Tuning a helical minibinder against a CCAAT-binding factor domain-containing protein

The target is a CCAAT-binding factor domain-containing protein from Bilateria, possibly a single domain of it: MVKFNTAVQALMLLFQVMDSQQTVSDRYYVALYRKLLDPGLSQCSKQGMFLNLLYKSLKVDVVARRVKAFVKRLLQVSCEQGPTFACGALFLVSEVMKSKPGLKLLLQDNEKLSAGGRLVQFLGHCRQM

The starting design is an 88-residue minibinder: NKKEEKVGLEFLKELRKVAKKLVKGKINLGEAIDELEKIKNKYAKKYKKITKGMSKKEADEIYQEDLGEIYQLFAEVLRKMAEKKKNN

In silico complex, binder last:
């Protein structure tokens, strides 16, 4: 929907502002997470734009538990989307895991979510739904 | 509808202008906060006009989704950034 795309573009502007001012806002990540849960995501023609914003935001986030929460929810939401979004989400998680080795330990506490072999099992479960 | 889409796109363009000026250093955070409030007031009036025939609940929901939440997010982040810069 247009409202979802408008909100994502506003978040993209805010990310640029925070980056230019070298200031991190927890409020930004709250808003970003809410968009991940937004039903408008399934109707959005620009899901790739949202995934790219999510990737950039998680890559620079120093709060590891927040990154874990986003990754876990992204994989859950991917069950409700088409295969193009699911492939993009898997790529995103893989790239975030490469840049954040400590994240692997946090995801191991939740054995049903991982960037590796458990993603295949998770995607198989999503297709049953 | 097309009227809501047009007004929403115009609001986004105005936000982009403020963000670019701030990134380029043409305005400071205080000036950006002032510009955002003026933009919010201008577009709040426009949304009130285009939702005039709707129920109050529906009109309020459209306002919050298109403008209210985005304005509050921007304003909160910019104010906190300005507070941090005063302490530095």
């Amino acid at each position: 929907m247009v409202k979802f795309n408008t909100a994502v573009q506003a978040l993209m502007l805010l990310f640029q502002v925070m980056d230019s001012q070298q200031t991190v806002s927890d409020r930004y990540y709250v808003a970003l997470y809410r968009k991940l849960l937004d039903p408008g995501l399934s109707q959005c023609s620009k899901q790739g734009m949202f995934l790219n914003l999510l990737y950039k935001s998680l890559k620079v986030d120093v709060v590891a538990r927040r990154v874990k929460a986003f990754v876990k929810r992204l994989l859950q939401v991917s069950c409700e989307q088409g295969p193009t979004f699911a492939c993009g989400a898997l790529f995103l998680v893989s790239e975030v895991m490469k840049s954040k080795p400590g994240l692997k330990l946090l995801l191991q506490d939740n054995e049903k979510l991982s960037a590796g072999g458990r993603l295949v099992q998770f995607l198989g479960h999503c297709r049953q739904m | 509808n097309k009227k809501e889409e047009k007004v929403g796109l115009e609001f986004l363009k105005e936000l982009r202008k403020v963000a670019k000026k701030l990134v380029k250093g043409k305005i400071n955070l205080g000036e950006a906060i002032d510009e955002l409030e003026k933009i919010k007031n201008k577009y709040a009036k426009k949304y009130k006009k285009i939702t005039k025939g709707m129920s109050k609940k529906e009109a309020d929901e459209i306002y919050q989704e298109d403008l209210g939440e985005i304005y509050q997010l921007f304003a909160e982040v910019l104010r906190k950034m300005a507070e941090k810069k005063k302490n530095n």

The site is mostly helical. It includes a nonpolar stretch of the target formed by A7, A10, L11, L13, L14, V17 and M18, with charged and polar residues such as K3, Q9, Q21, S25 and R27 around it. The binder meets this surface with its first and third helices. All structures and binding effects here are computed estimates that only experiments could confirm. Each candidate is made from the best design so far, the baseline, and compared with it.

The first candidate combines L73M and K84S, and the calculation favors it. In the binder's third helix, L73 lies against the target's L14, R27 and A31. Methionine keeps L14 and A31 and trades R27 for L11, so its flexible chain may fit the nonpolar surface better. Position 84 only grazes the target with either side chain. Elsewhere, binder L78 gains contact with target L14, while binder R16 loses a hydrogen bond and binder E65 a salt bridge. Neither replacement can take sole credit, and both enter the baseline.

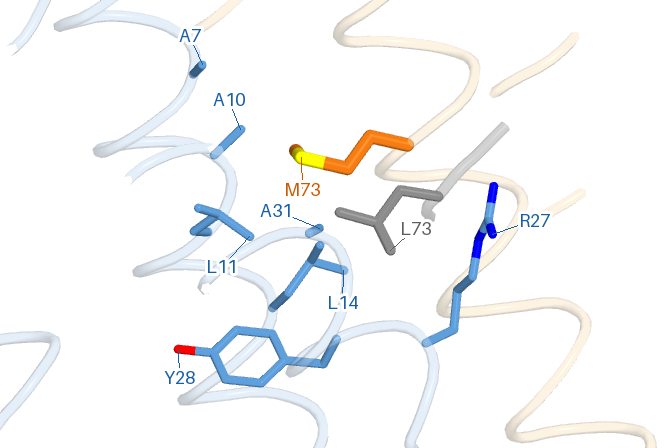
L73M near the target's L11, L14, R27 and A31, with the old side chain in gray, the new one in orange and target residues in blue. The close-ups each come from a single predicted structure, whose polar contacts are dashed; some don't hold up in repeat predictions, and the text doesn't count them.

I70W is strongly disfavored by the calculation. The binder's I70, also in the third helix, rests against the target's T6 and A7. With tryptophan, the model cannot place the binder reliably. Such small target residues let the helices come close, which probably leaves too little room for a double ring.

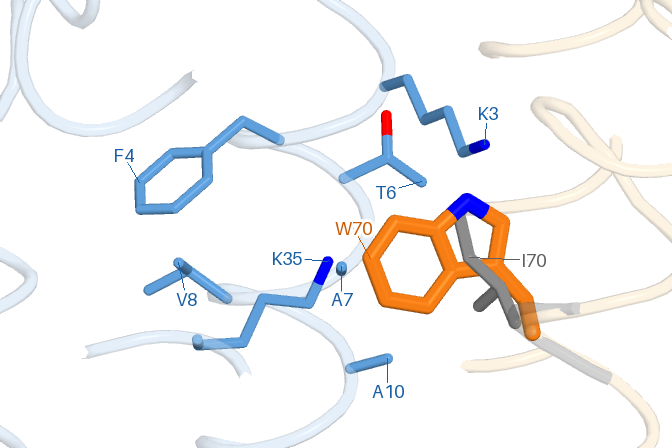
I70W laid onto the earlier design's pose, near the target's T6, A7 and A10.

With I70S and M73E together, the design is much less likely to bind, by the model. Serine gives up the target's T6 and hardly reaches A7. Glutamate forms salt bridges with target R27 and R34 but leaves L11 and L14. The new charge pairs apparently cannot repay the loss of nonpolar packing at two neighboring turns of the helix.

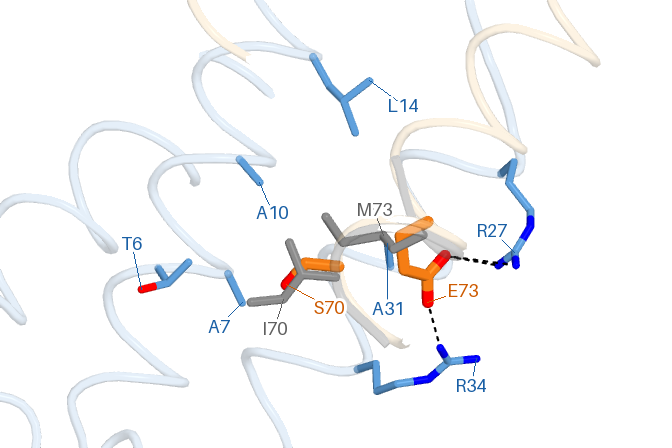
M73E and I70S with the target's T6, A7, L14, R27 and R34.

The calculation also weighs heavily against L12A with R16A, both in the first helix. In the baseline, binder L12 leans on target Q9 and binder R16 on target L13. Shortening both to alanine leaves no dependable model of the complex. This suggests that the first helix supplies real support, though the pair cannot show which side chain matters more.

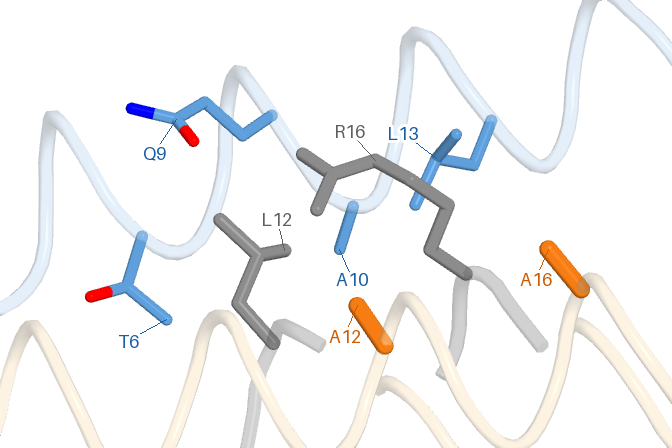
L12A and R16A beside the target's T6, Q9, A10 and L13.

V77L makes binding far less likely, by the model. The binder's V77 nestles among the target's L14, R27 and Y28, and the leucine version has no trustworthy placement. Leucine is just one carbon larger, but it reaches farther and branches at a different point, which a snug space may not accept.

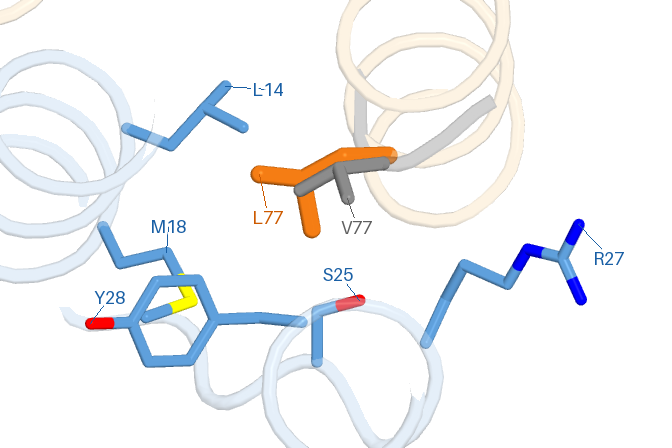
V77L laid onto the earlier design's pose, among the target's L14, M18, R27 and Y28.

Pairing E69K with E76A is disfavored by a wide margin. In the baseline, binder E69 forms a salt bridge with target K3, whereas lysine finds no lasting partner. Position 76 only brushes target R27 before and after, and the backbone hydrogen bond from binder L22 to target Q21 disappears. Removing two negative charges and adding a positive one plausibly suits this lysine- and arginine-lined edge poorly.

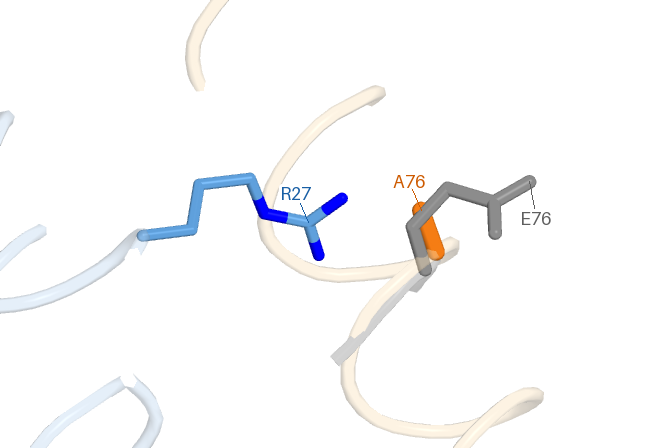
E76A near the target's R27, with the old binder laid onto the new pose.

K85R leaves the calculation essentially unmoved. Near the end of the third helix, binder K85 lies against target Q21 and hydrogen-bonds to it. Arginine also bonds to Q21 and reaches its backbone as well. Either long hydrogen-bond donor seems adequate, and the baseline keeps lysine.

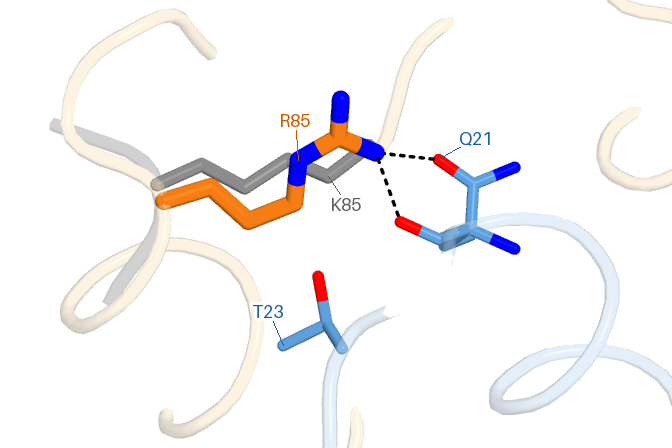
K85R beside the target's Q21 and T23.

On its own, M73E is less likely to bind, by the model. Glutamate again pairs with the target's R27 and R34 and keeps A31, at the expense of L11 and L14. Covering those leucines appears to be worth more than the salt bridges. The setback is milder than it is with I70S included, which suggests that the serine carries a cost of its own.

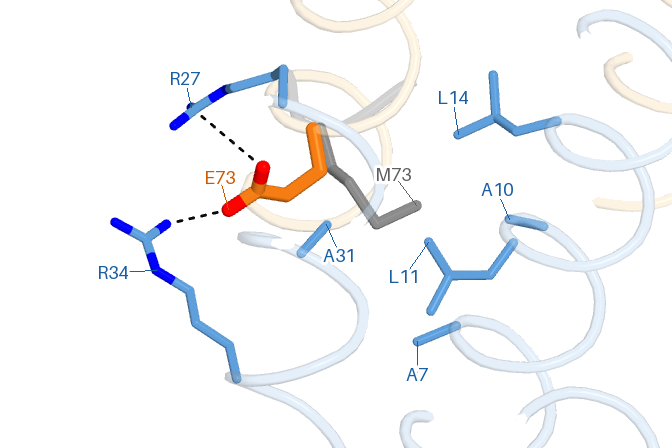
M73E among the target's L11, L14, R27, A31 and R34.

A candidate carrying E69W and K85D is sharply disfavored. Tryptophan exchanges the salt bridge with target K3 for packing against target A7 and K35, and the short aspartate loses hold of target Q21. Other contacts shift too: binder L12 and I70 gain target A10, while I70 leaves T6 and binder L78 leaves L14. The added packing does not seem to make up for losing polar links at both ends of the site.

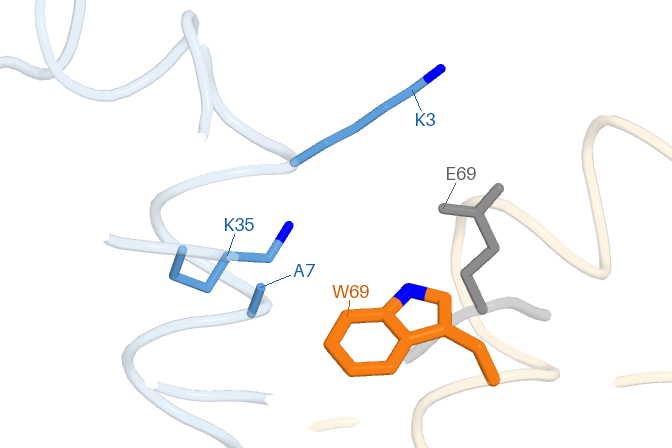
E69W with the target's K3, A7 and K35.

By the model, F74Y with K85G is much less likely to bind. Binder F74 sits in the middle of the interface, against the target's A10, L13 and L14, and this candidate yields no convincing complex. Tyrosine would push a hydroxyl into nonpolar surroundings, while glycine removes the side chain that holds target Q21 and tends to loosen helices. Either could be responsible.

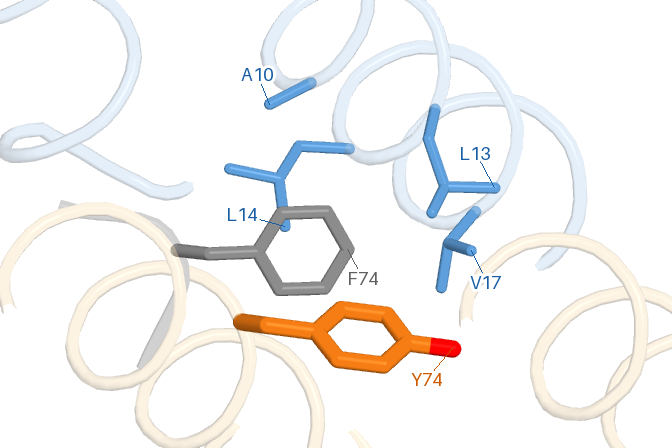
F74Y beside the target's A10, L13, L14 and V17.

The calculation strongly disfavors V77E. Glutamate still touches the target's L14 and R27 and adds a hydrogen bond to S25, but it loses Y28. Nearby, binder M73 comes off target A31 and binder L78 off target L14. A longer, charged side chain in valine's space probably disturbs the packing around it.

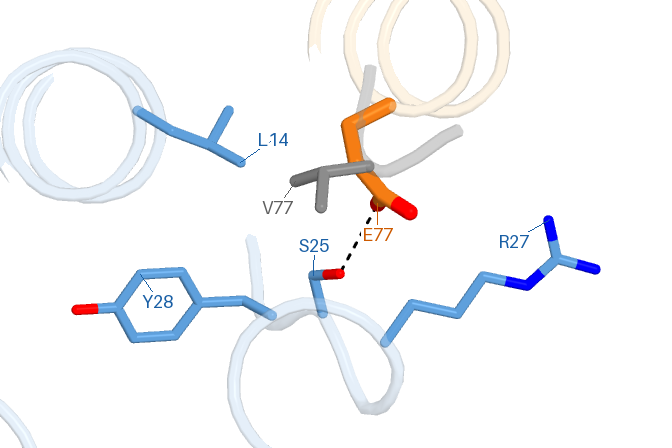
V77E among the target's L14, S25, R27 and Y28.

V77P is disfavored too, though less severely. Proline keeps the target's L14 and R27 but loses Y28. Binder M81 slips off target V17, and binder K80 comes close to the similarly charged target R27. Being compact and nonpolar may let proline fit better than leucine or glutamate, although it lacks the backbone hydrogen that a regular helix needs.

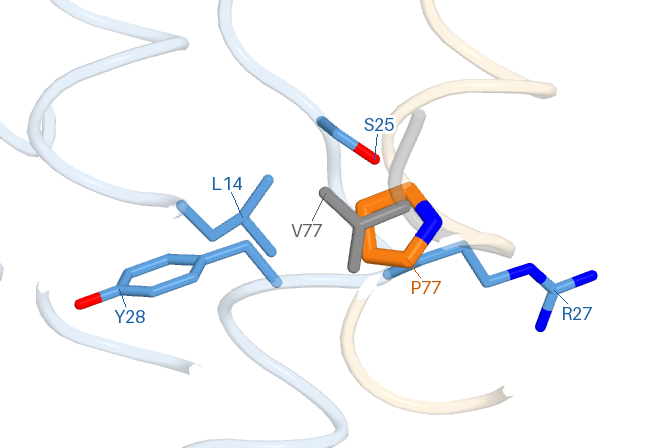
V77P with the target's L14, S25, R27 and Y28.

Combining I70L and F74N gives a design far less likely to bind, by the model. The original binder residues together cover the target's T6, A7, A10, L13 and L14, and their replacements leave the binding arrangement uncertain. Swapping an aromatic ring for a small polar amide is the more obvious suspect, but leucine's different shape could also contribute.

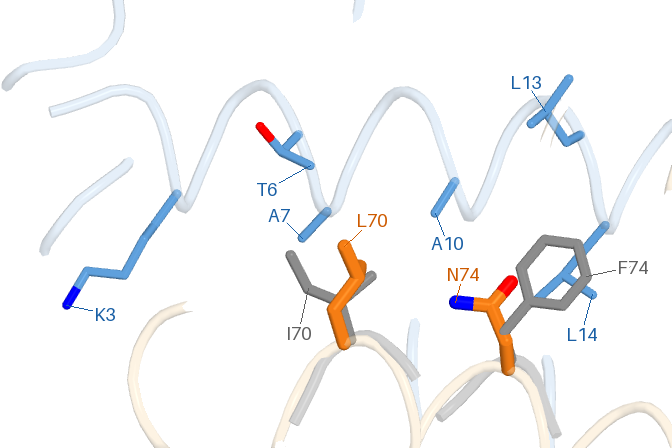
I70L and F74N facing the target's T6, A7, A10, L13 and L14.

F74L alone is heavily disfavored by the calculation. Leucine preserves the nonpolar character facing the target's A10, L13 and L14, yet no reliable complex emerges. Hydrophobicity is apparently not enough here, and the size and flat shape of phenylalanine seem to matter.

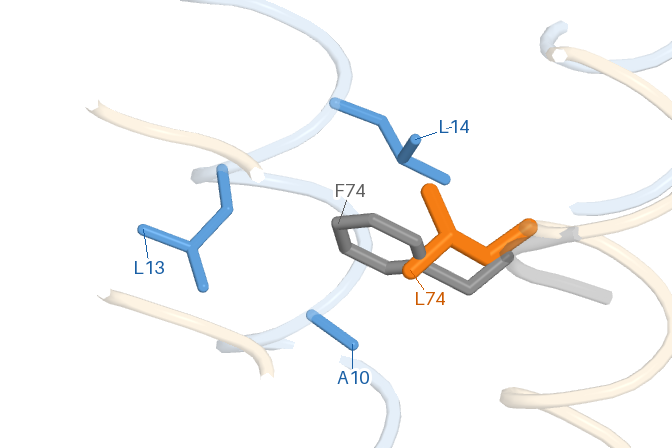
F74L laid onto the earlier design's pose, near the target's A10, L13 and L14.

With Q72E, the design is about as likely to bind as before, by the model. Although binder position 72 is on the third helix, neither side chain makes a consistent contact with the target. The extra negative charge has no evident partner, and it is not carried forward.

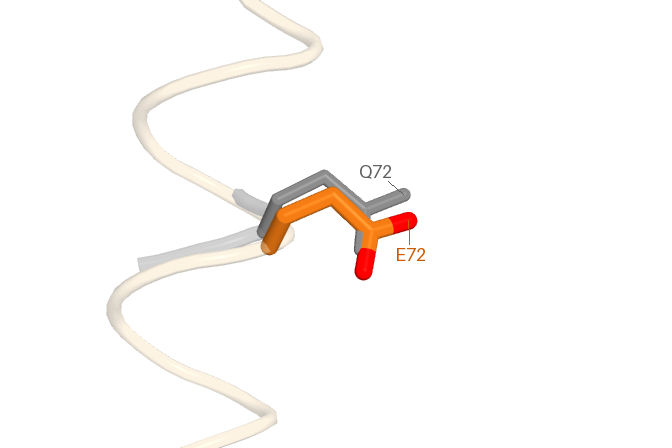
Q72E, with no target residue close enough to be drawn.

K80E is favored by the calculation. The binder's K80 only skims the target's S25 and R27. Glutamate settles against both and accepts hydrogen bonds from S25 and from the backbone of D26 and R27. This is where a target loop turns into a helix, and exposed backbone NH groups at such a spot suit a carboxylate, apparently enough to offset the nearby negative charge of D26. Binder R16 also regains its hydrogen bond to target Q9, and binder E65 packs against target K3. K80E joins the baseline.

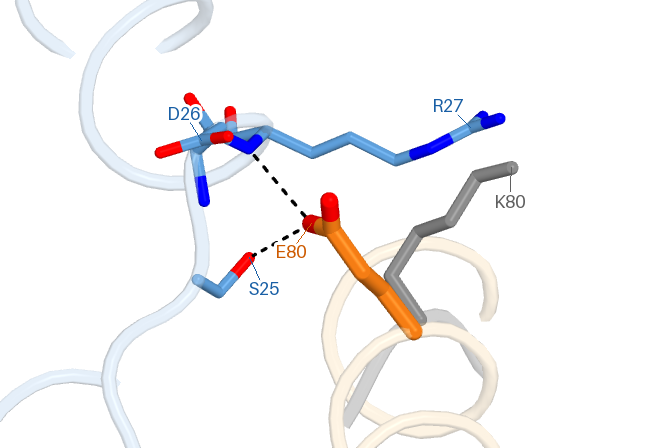
K80E beside the target's S25, D26 and R27.

L12I with E76D is neither favored nor disfavored. Isoleucine extends the binder's contact from target Q9 to T6 and A10. The shorter aspartate gives up the salt bridge that binder E76 makes with target R27 in this baseline, and binder M73 loses target L14. The gains and losses may cancel, or each may be minor. Neither replacement is kept.

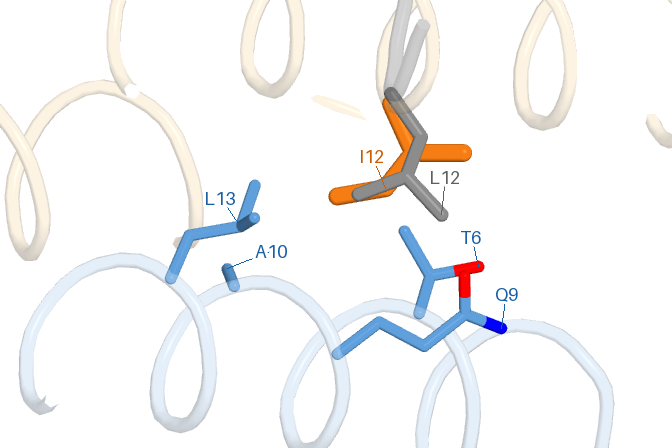
L12I near the target's T6, Q9, A10 and L13.

The best design overall carries L73M, K80E and K84S. It is much more likely to bind than the starting design, by the model, and its interface is predicted with confidence.

Its sequence is: NKKEEKVGLEFLKELRKVAKKLVKGKINLGEAIDELEKIKNKYAKKYKKITKGMSKKEADEIYQEDLGEIYQMFAEVLREMAESKKNN

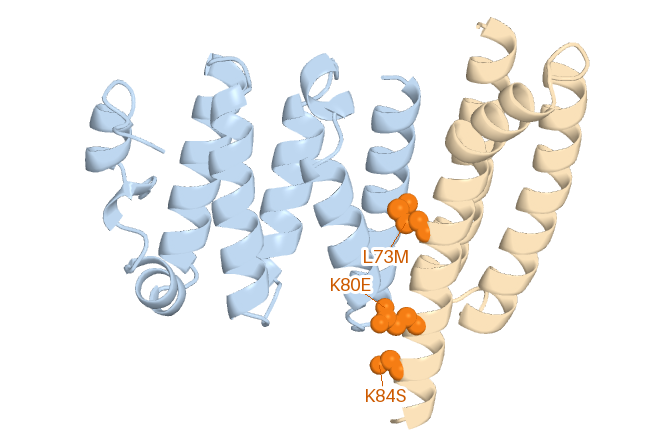
The whole final complex, with the target in pale blue, the binder in pale orange and side chains that differ from the start as orange spheres.

For this target, the predictions favor a closely fitted nonpolar face on the binder's third helix. That means isoleucine at 70 against the target's T6 and A7, methionine at 73 over L11, L14 and A31, phenylalanine at 74 against A10, L13 and L14, and a compact valine at 77 beside Y28. Binder M81 extends this face to target V17 and M18, though it is never varied. The first helix adds support from a branched nonpolar residue at 12 and arginine at 16.

Around that core, the predictions favor well-placed polar groups: glutamate at binder position 80 for the target's S25 to R27 turn, and lysine or arginine at 85 for target Q21. Keeping acidic residues at 69 and 76 also looks prudent, though they are tested only in combinations. What the model discourages is extra bulk at 70 or 77, proline at 77, a smaller side chain at 74, and charge at 73 or 77, even when that charge brings new salt bridges or a hydrogen bond.